The target is an MGMT family protein from Bacteroidota.

Target sequence: MAASKKGTEKPKSIRPSGSSDTNFFELVHEVARQIPKGRVTSYGAIAACLGTKSSARMVGWAMNGAHKVKPKVPAHRVVNRNGMLSGKAHFETPTKMEELLKKEGIKVKDDTVVEFGRLFWDPAQELGV

Starting binder sequence: MTPRELRAEIKRARGKGRSLITKGELRKAIRYFRESGSEEYLEDIADAEEELREVEAEEEAQQ

This is the structural model for those sequences.
Amino acid sequence: MAASKKGTEKPKSIRPSGSSDTNFFELVHEVARQIPKGRVTSYGAIAACLGTKSSARMVGWAMNGAHKVKPKVPAHRVVNRNGMLSGKAHFETPTKMEELLKKEGIKVKDDTVVEFGRLFWDPAQELGV
Amino acid sequence: MTPRELRAEIKRARGKGRSLITKGELRKAIRYFRESGSEEYLEDIADAEEELREVEAEEEAQQ
Repeated sequence: MAASKKGTEKPKSIRPSGSSDTNFFELVHEVARQIPKGRVTSYGAIAACLGTKSSARMVGWAMNGAHKVKPKVPAHRVVNRNGMLSGKAHFETPTKMEELLKKEGIKVKDDTVVEFGRLFWDPAQELGV
Repeated sequence: MTPRELRAEIKRARGKGRSLITKGELRKAIRYFRESGSEEYLEDIADAEEELREVEAEEEAQQ
């Protein structure tokens, strides 16, 4: 039962500087770090913020790799376009994502953020892009 | 990274009008999903492989 997963550490600087600046995974992680405590955003909103049509699914991939990255990425604040905790399987336990959200005062029911529209944080708007 | 620096990087990426993900990152994502051993990611792998082919085709068309 060896987990094939190697604990993907995605060091933000595996390629020392001097080439292209920030790669896509790093940009997704940096945007996620800007999400305020008590707010949430969606994979699609991050993708739109970055101007990519490829899109919510690839943002999801970057977020799946966020759990071991330093500085810490608040992956629990990123949900799908309906406010659902579609990424919960990548946390330590099936309920960890909900627990983290509840600690910030965000209510979750049926794997869905309650009052998602009110709590929604749009990175394009908030970061001024 | 500061919010100002992040904003500048995002504006640069948006100016290109297409995906800014690198081939290396696509390959790493595919490897990450395959090594997880979960069939839940098979569609994700297929999508990432298609995107990789599109990026490679566009690069060849330009040089």

Every structure and binding outcome described here was predicted by computation, and none was measured.

The first design, Ile10Trp/Glu25Gln, underperformed its parent, the starting binder, in silico. Ile10, in the binder's first helix, had rested against the target's Cys49, Leu50 and Val129, while Glu25, in the second helix, hydrogen-bonded to target Asn23. The mutant could not be placed reliably. An indole may have been too bulky for the isoleucine's site, although the lost charge at position 25 could also have mattered.

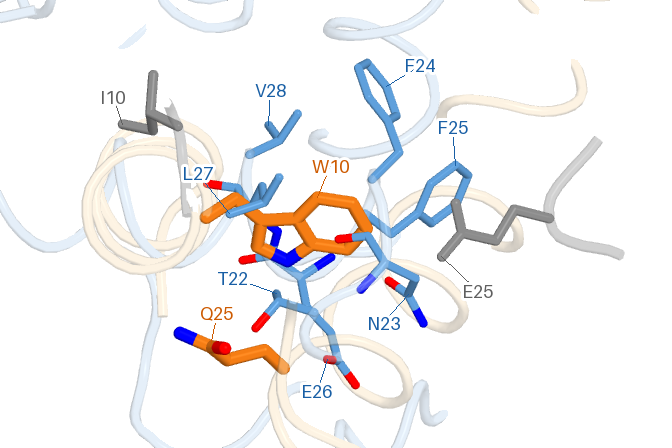
Ile10Trp/Glu25Gln near target Asn23, Phe24 and Phe25, with old side chains in gray, new ones in orange and target residues in blue. These views use one predicted model apiece and draw its polar contacts as dashes; the text goes by what most predictions agree on, which may be fewer bonds.

Arg12Val/Tyr41Gln was predicted to weaken binding. Arg12 had no persistent contact with the target, but Tyr41, in the third helix, lay against target His90 and hydrogen-bonded to it. No dependable pose emerged. Glutamine can form hydrogen bonds but lacks a ring to lay against histidine, and valine is a poor helix former, so either mutation might have contributed.

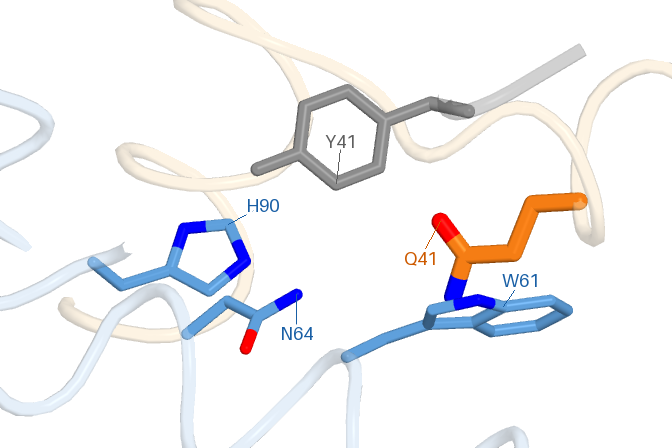
Tyr41Gln beside target Trp61, Asn64 and His90.

By the model, Ile10Phe/Ile21Leu was less likely to bind than the parent. Ile21, in the loop after the first helix, had nestled against target Phe24, Phe25 and Met58. Both mutations preserved hydrophobicity, yet the binder's position became uncertain. This suggested that shape mattered too, and it was the second setback involving an aromatic ring at position 10.

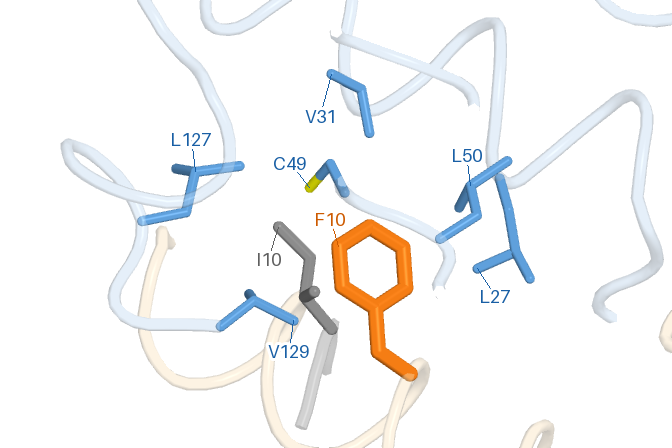
Ile10Phe among target Cys49, Leu50, Leu127 and Val129.

Arg7Val/Tyr32Glu was expected to reduce affinity. Arg7 had extended from the first helix along the target's C-terminal Leu127, Gly128 and Val129, hydrogen-bonding to the Leu127 backbone, whereas Tyr32 only grazed target Asn64 and Gly65. The mutant's pose was unresolved. Valine has neither arginine's reach nor its side-chain donors, which made position 7 the likelier suspect.

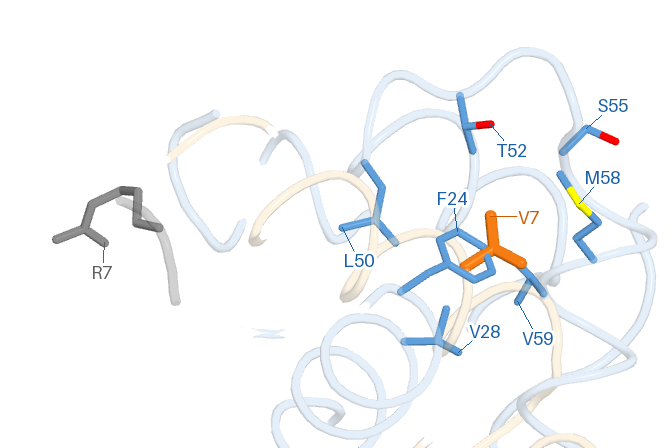
Arg7Val, shown with target Phe24, Leu50, Thr52 and Met58.

Leu6Arg/Arg7His also underperformed in silico. Leu6 had sat against target Val31 and Leu127, flanked by Glu30 and Gln34, and the model found no convincing placement for the mutant. Arginine at position 6 would bring a charge into a partly nonpolar site, while histidine at position 7 might fall short of the target's backbone.

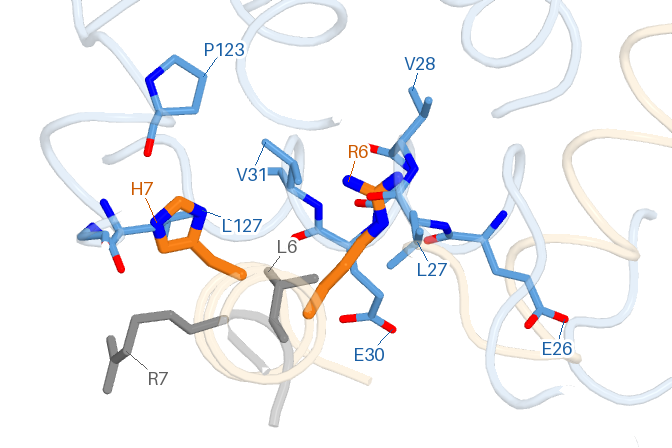
Leu6Arg/Arg7His near target Glu30, Val31, Leu127 and Gly128.

Weaker binding was predicted for Leu6Phe/Arg12Phe. Again no trustworthy complex was obtained. Phenylalanine kept position 6 nonpolar, but a rigid ring may have fitted less well than leucine between target Val31 and Leu127. The other ring replaced an arginine outside the interface, and its effect could not be separated.

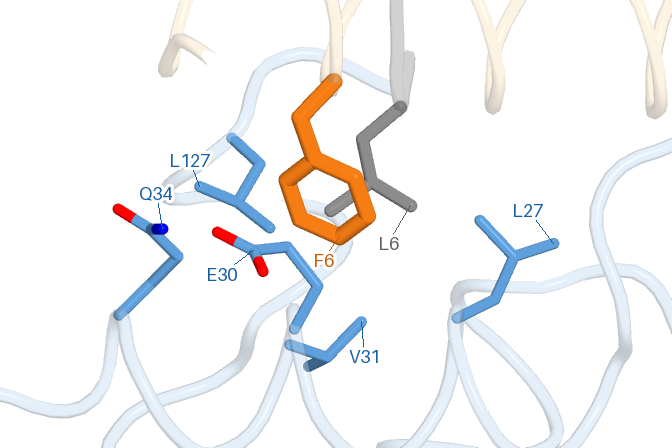
Leu6Phe among target Glu30, Val31, Gln34 and Leu127.

Asp44Gln/Ala48Met was predicted to strengthen binding greatly. Both binder positions lay in the third helix, against target Trp61. Gln44 gave up the aspartate's salt bridge to target Arg57, but stayed on the indole and gained a hydrogen bond to target Asn64. Met48 kept the alanine's contact with Trp61, presumably covering more of the ring with its long, flexible side chain. Nearby, binder Phe33 moved from Trp61 to target Gly65, and binder Glu40 formed a hydrogen bond to His90. This design became the parent.

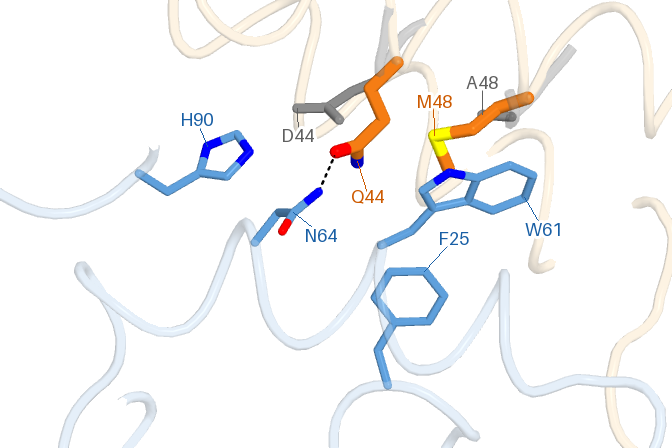
Asp44Gln/Ala48Met with target Phe25, Trp61, Asn64 and His90.

Leu6Glu/Met48Phe was far less likely to bind, by the model, and could not be positioned with confidence. A carboxylate replaced the leucine lying against target Val31 and Glu30, where it would risk both burial and repulsion. Phenylalanine at position 48 might also have adapted to target Trp61 less readily than methionine.

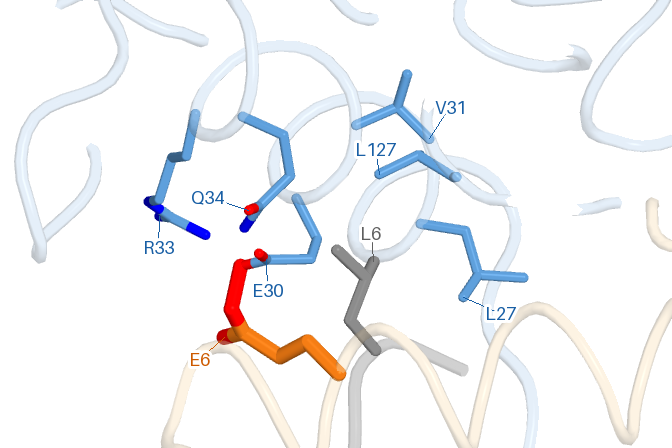
Leu6Glu near target Glu30, Val31, Arg33 and Gln34.

A large reduction in affinity was expected from Leu6Asn/Arg14Glu. In the parent's first helix, Arg14 hydrogen-bonded to the backbone of target Ala48 and Cys49 and leaned on Leu50 and Val129. The mutant gave no reliable pose. Glutamate cannot donate to backbone carbonyls as arginine can, and asparagine would offer target Val31 little of leucine's nonpolar surface.

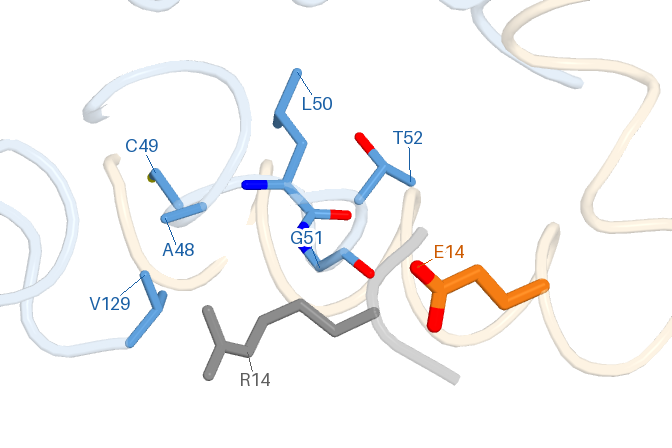
Arg14Glu beside target Ala48, Cys49, Leu50 and Val129.

Ser19Asn/Leu20Gln outperformed the parent in silico by a wide margin. In the loop between the binder's first two helices, Ser19 had made no lasting contact. Asn19 hydrogen-bonded to the backbone of target Leu50 and Gly51, and its own backbone bonded to Thr52. Position 20 exchanged leucine's contact with target Phe24 for glutamine's with Thr52 and Lys53. The amides apparently suited this stretch of target, with its accessible backbone and polar side chains. Farther away, the backbone of binder Met1 gained a hydrogen bond to target Gln34. Both mutations were carried forward.

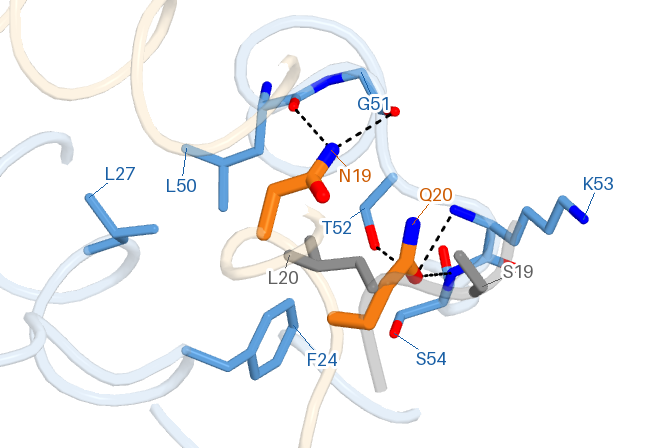
Ser19Asn/Leu20Gln with target Phe24, Leu50, Gly51, Thr52 and Lys53.

Gln44Asp/Asp47Ser was predicted to weaken binding sharply. Asp44 kept the hydrogen bond to target Asn64 but lost glutamine's contact with Trp61, and it did not recover its original salt bridge. Ser47, a turn along the helix, still touched Trp61 but gave up the ion pair with target Arg57. Binder Arg7 and Glu40 also lost their hydrogen bonds, to target Leu127 and His90 respectively. Shortening both side chains probably loosened the third helix's hold.

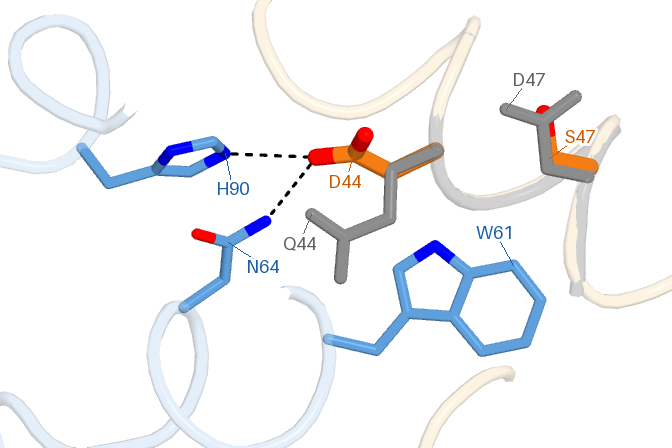
Gln44Asp/Asp47Ser with target Trp61, Asn64 and His90.

Lys16Glu/Ser38Lys was more likely to bind than the parent, by the model. The contacts did not explain this. Position 16, late in the first helix, had no stable contact as either residue. Lys38, in the loop before the third helix, came near the like charge of target Lys68 where serine had made no contact, and binder Glu40 lacked a hydrogen bond to His90. This design nevertheless became the parent.

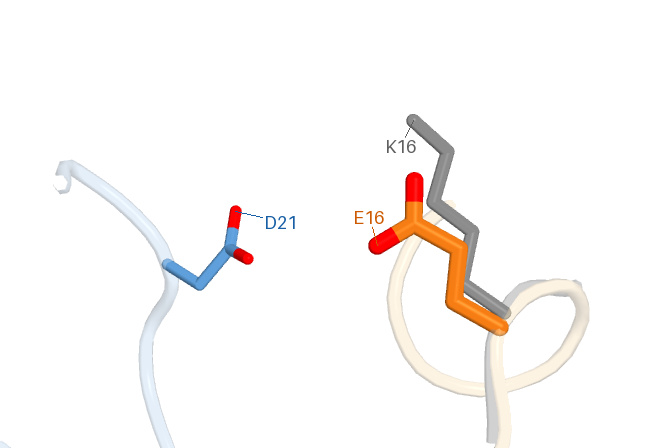
Lys16Glu shown with target Asp21.

Arg7Ile/Gln44Asp underperformed badly in silico. Ile7 lay against target Leu127 and Val129 but could not reproduce arginine's hydrogen bond to the Leu127 backbone. Asp44 only brushed target Trp61 and Asn64, both of which glutamine had engaged, and binder Leu6 lost contact with Leu127. Both returns to aspartate had now cost contact with the indole, suggesting that glutamine's extra length and neutrality were useful, though neither tested it alone.

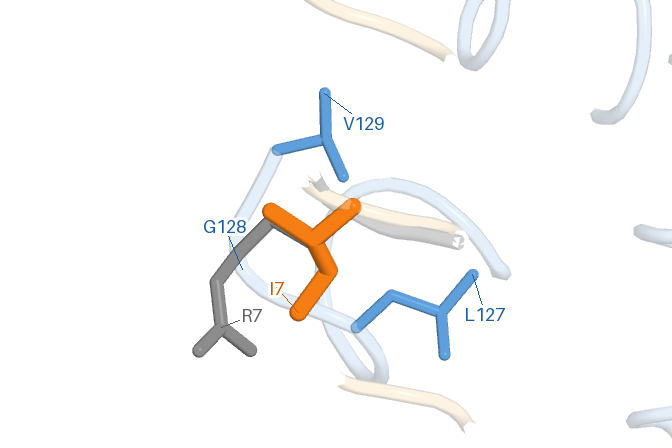
Arg7Ile beside target Leu127, Gly128 and Val129.

Ile21Pro/Glu25Ser was expected to enhance affinity. Ile21 had been touching target Phe24 and Phe25, whereas Pro21 lay against Phe24 and Met58. Ser25 traded glutamate's hydrogen bond to the Phe24 backbone for close contact with target Asn23 and Phe25. Binder Met48 now reached Phe25 as well, and Glu40 regained its hydrogen bond to His90, although Gln20 left Thr52. A stiffer loop and a smaller neighbor may have let the binder settle around the target's phenylalanines. The pair was retained in the new parent.

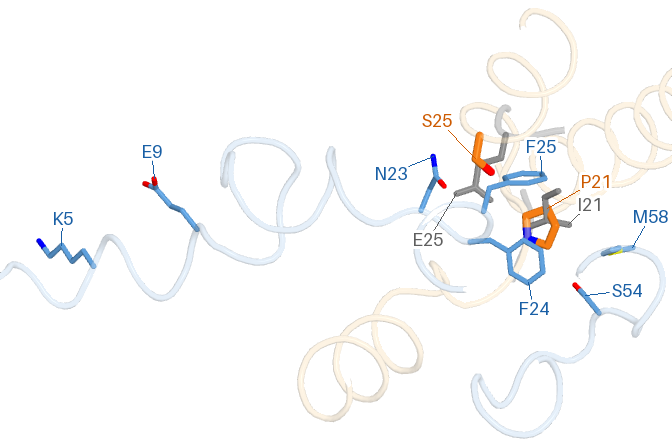
Ile21Pro/Glu25Ser with target Asn23, Phe24, Phe25 and Met58.

Much weaker binding was predicted for Pro21Tyr/Glu40Val. Tyr21 still touched target Phe24 and hydrogen-bonded to its backbone, but lost proline's contact with Met58. Val40, in the third helix, scarcely reached target His90 and could not replace glutamate's hydrogen bond. The binder shifted, losing the bonds from its Met1 to Gln34 and from its Arg14 to Leu50. The bulky tyrosine may have displaced it, though the valine could have shared the responsibility.

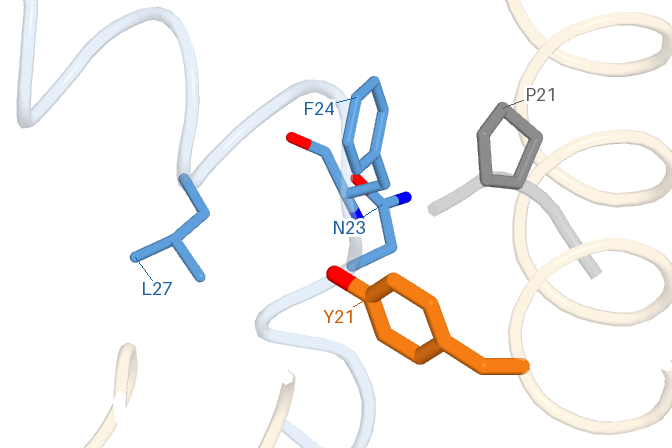
Pro21Tyr beside target Asn23, Phe24 and Leu27.

Pro3Glu/Ala13Leu was expected to reduce affinity substantially. Both first-helix residues had been marginal to the interface, and both replacements made closer contact, Glu3 with target Leu127 and Leu13 with Leu27. However, binder Leu6 lost Leu127, and the hydrogen bonds from binder Met1 to Gln34 and Glu9 to Thr22 disappeared. The larger side chains perhaps nudged the helix out of a better arrangement.

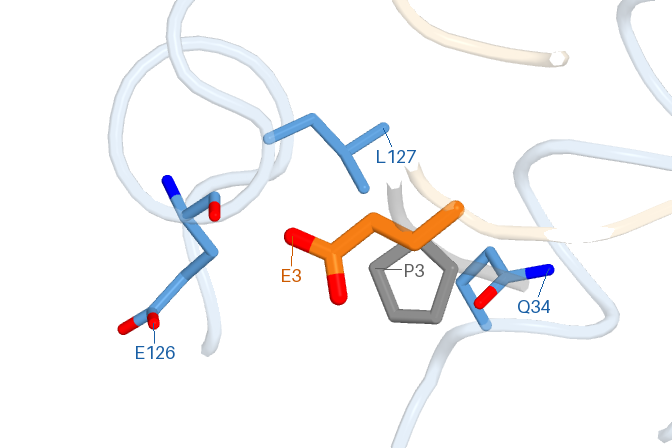
Pro3Glu near target Gln34, Glu126 and Leu127.

The best design overall carried Lys16Glu/Ser19Asn/Leu20Gln/Ile21Pro/Glu25Ser/Ser38Lys/Asp44Gln/Ala48Met. It far outperformed the starting binder in silico, with a confidently modelled interface.

Final binder sequence: MTPRELRAEIKRARGEGRNQPTKGSLRKAIRYFRESGKEEYLEQIADMEEELREVEAEEEAQQ

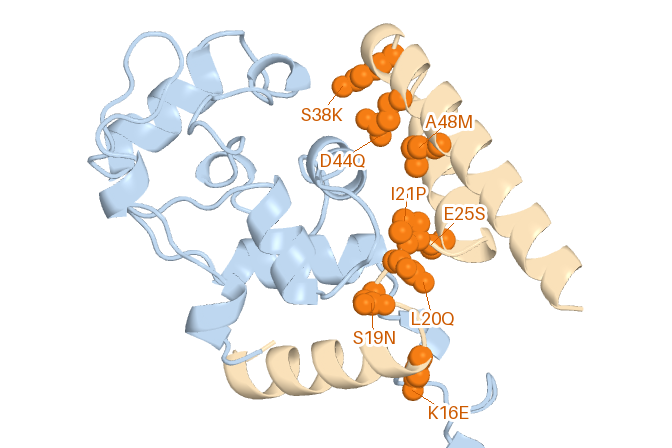
The final complex, with the target in pale blue, the binder in pale orange and the side chains that differ from the start as orange spheres.

Because mutations came in pairs, the preferences at single positions remained inferences. In the first helix, the predictions favored aliphatic Leu6 against target Val31 and Leu127, and Ile10 against Leu50 and Val129. They also favored long, donor-rich arginines, with Arg7 along the target's C terminus and Arg14 at the backbone of Cys49 and Leu50. In the binder's middle, they favored an amide at position 19 to bond with the backbone of target Leu50 and Gly51, and compact Pro21 and Ser25 against target Phe24 and Phe25. In the third helix, they favored neutral, flexible Gln44 and Met48 on target Trp61, with Gln44 also bonding to Asn64 and Asp47 alongside, and Glu40 and Tyr41 against target His90.

The predictions disfavored designs with aromatic rings at binder positions 6, 10, 21 or 48, polar or charged residues at 6, shorter replacements for Arg7, an acid at 14 or 44, or added bulk at 3 and 13. On the whole they favored close-fitting side chains on the target's nonpolar patches, bordered by hydrogen bonds to its backbone and polar residues.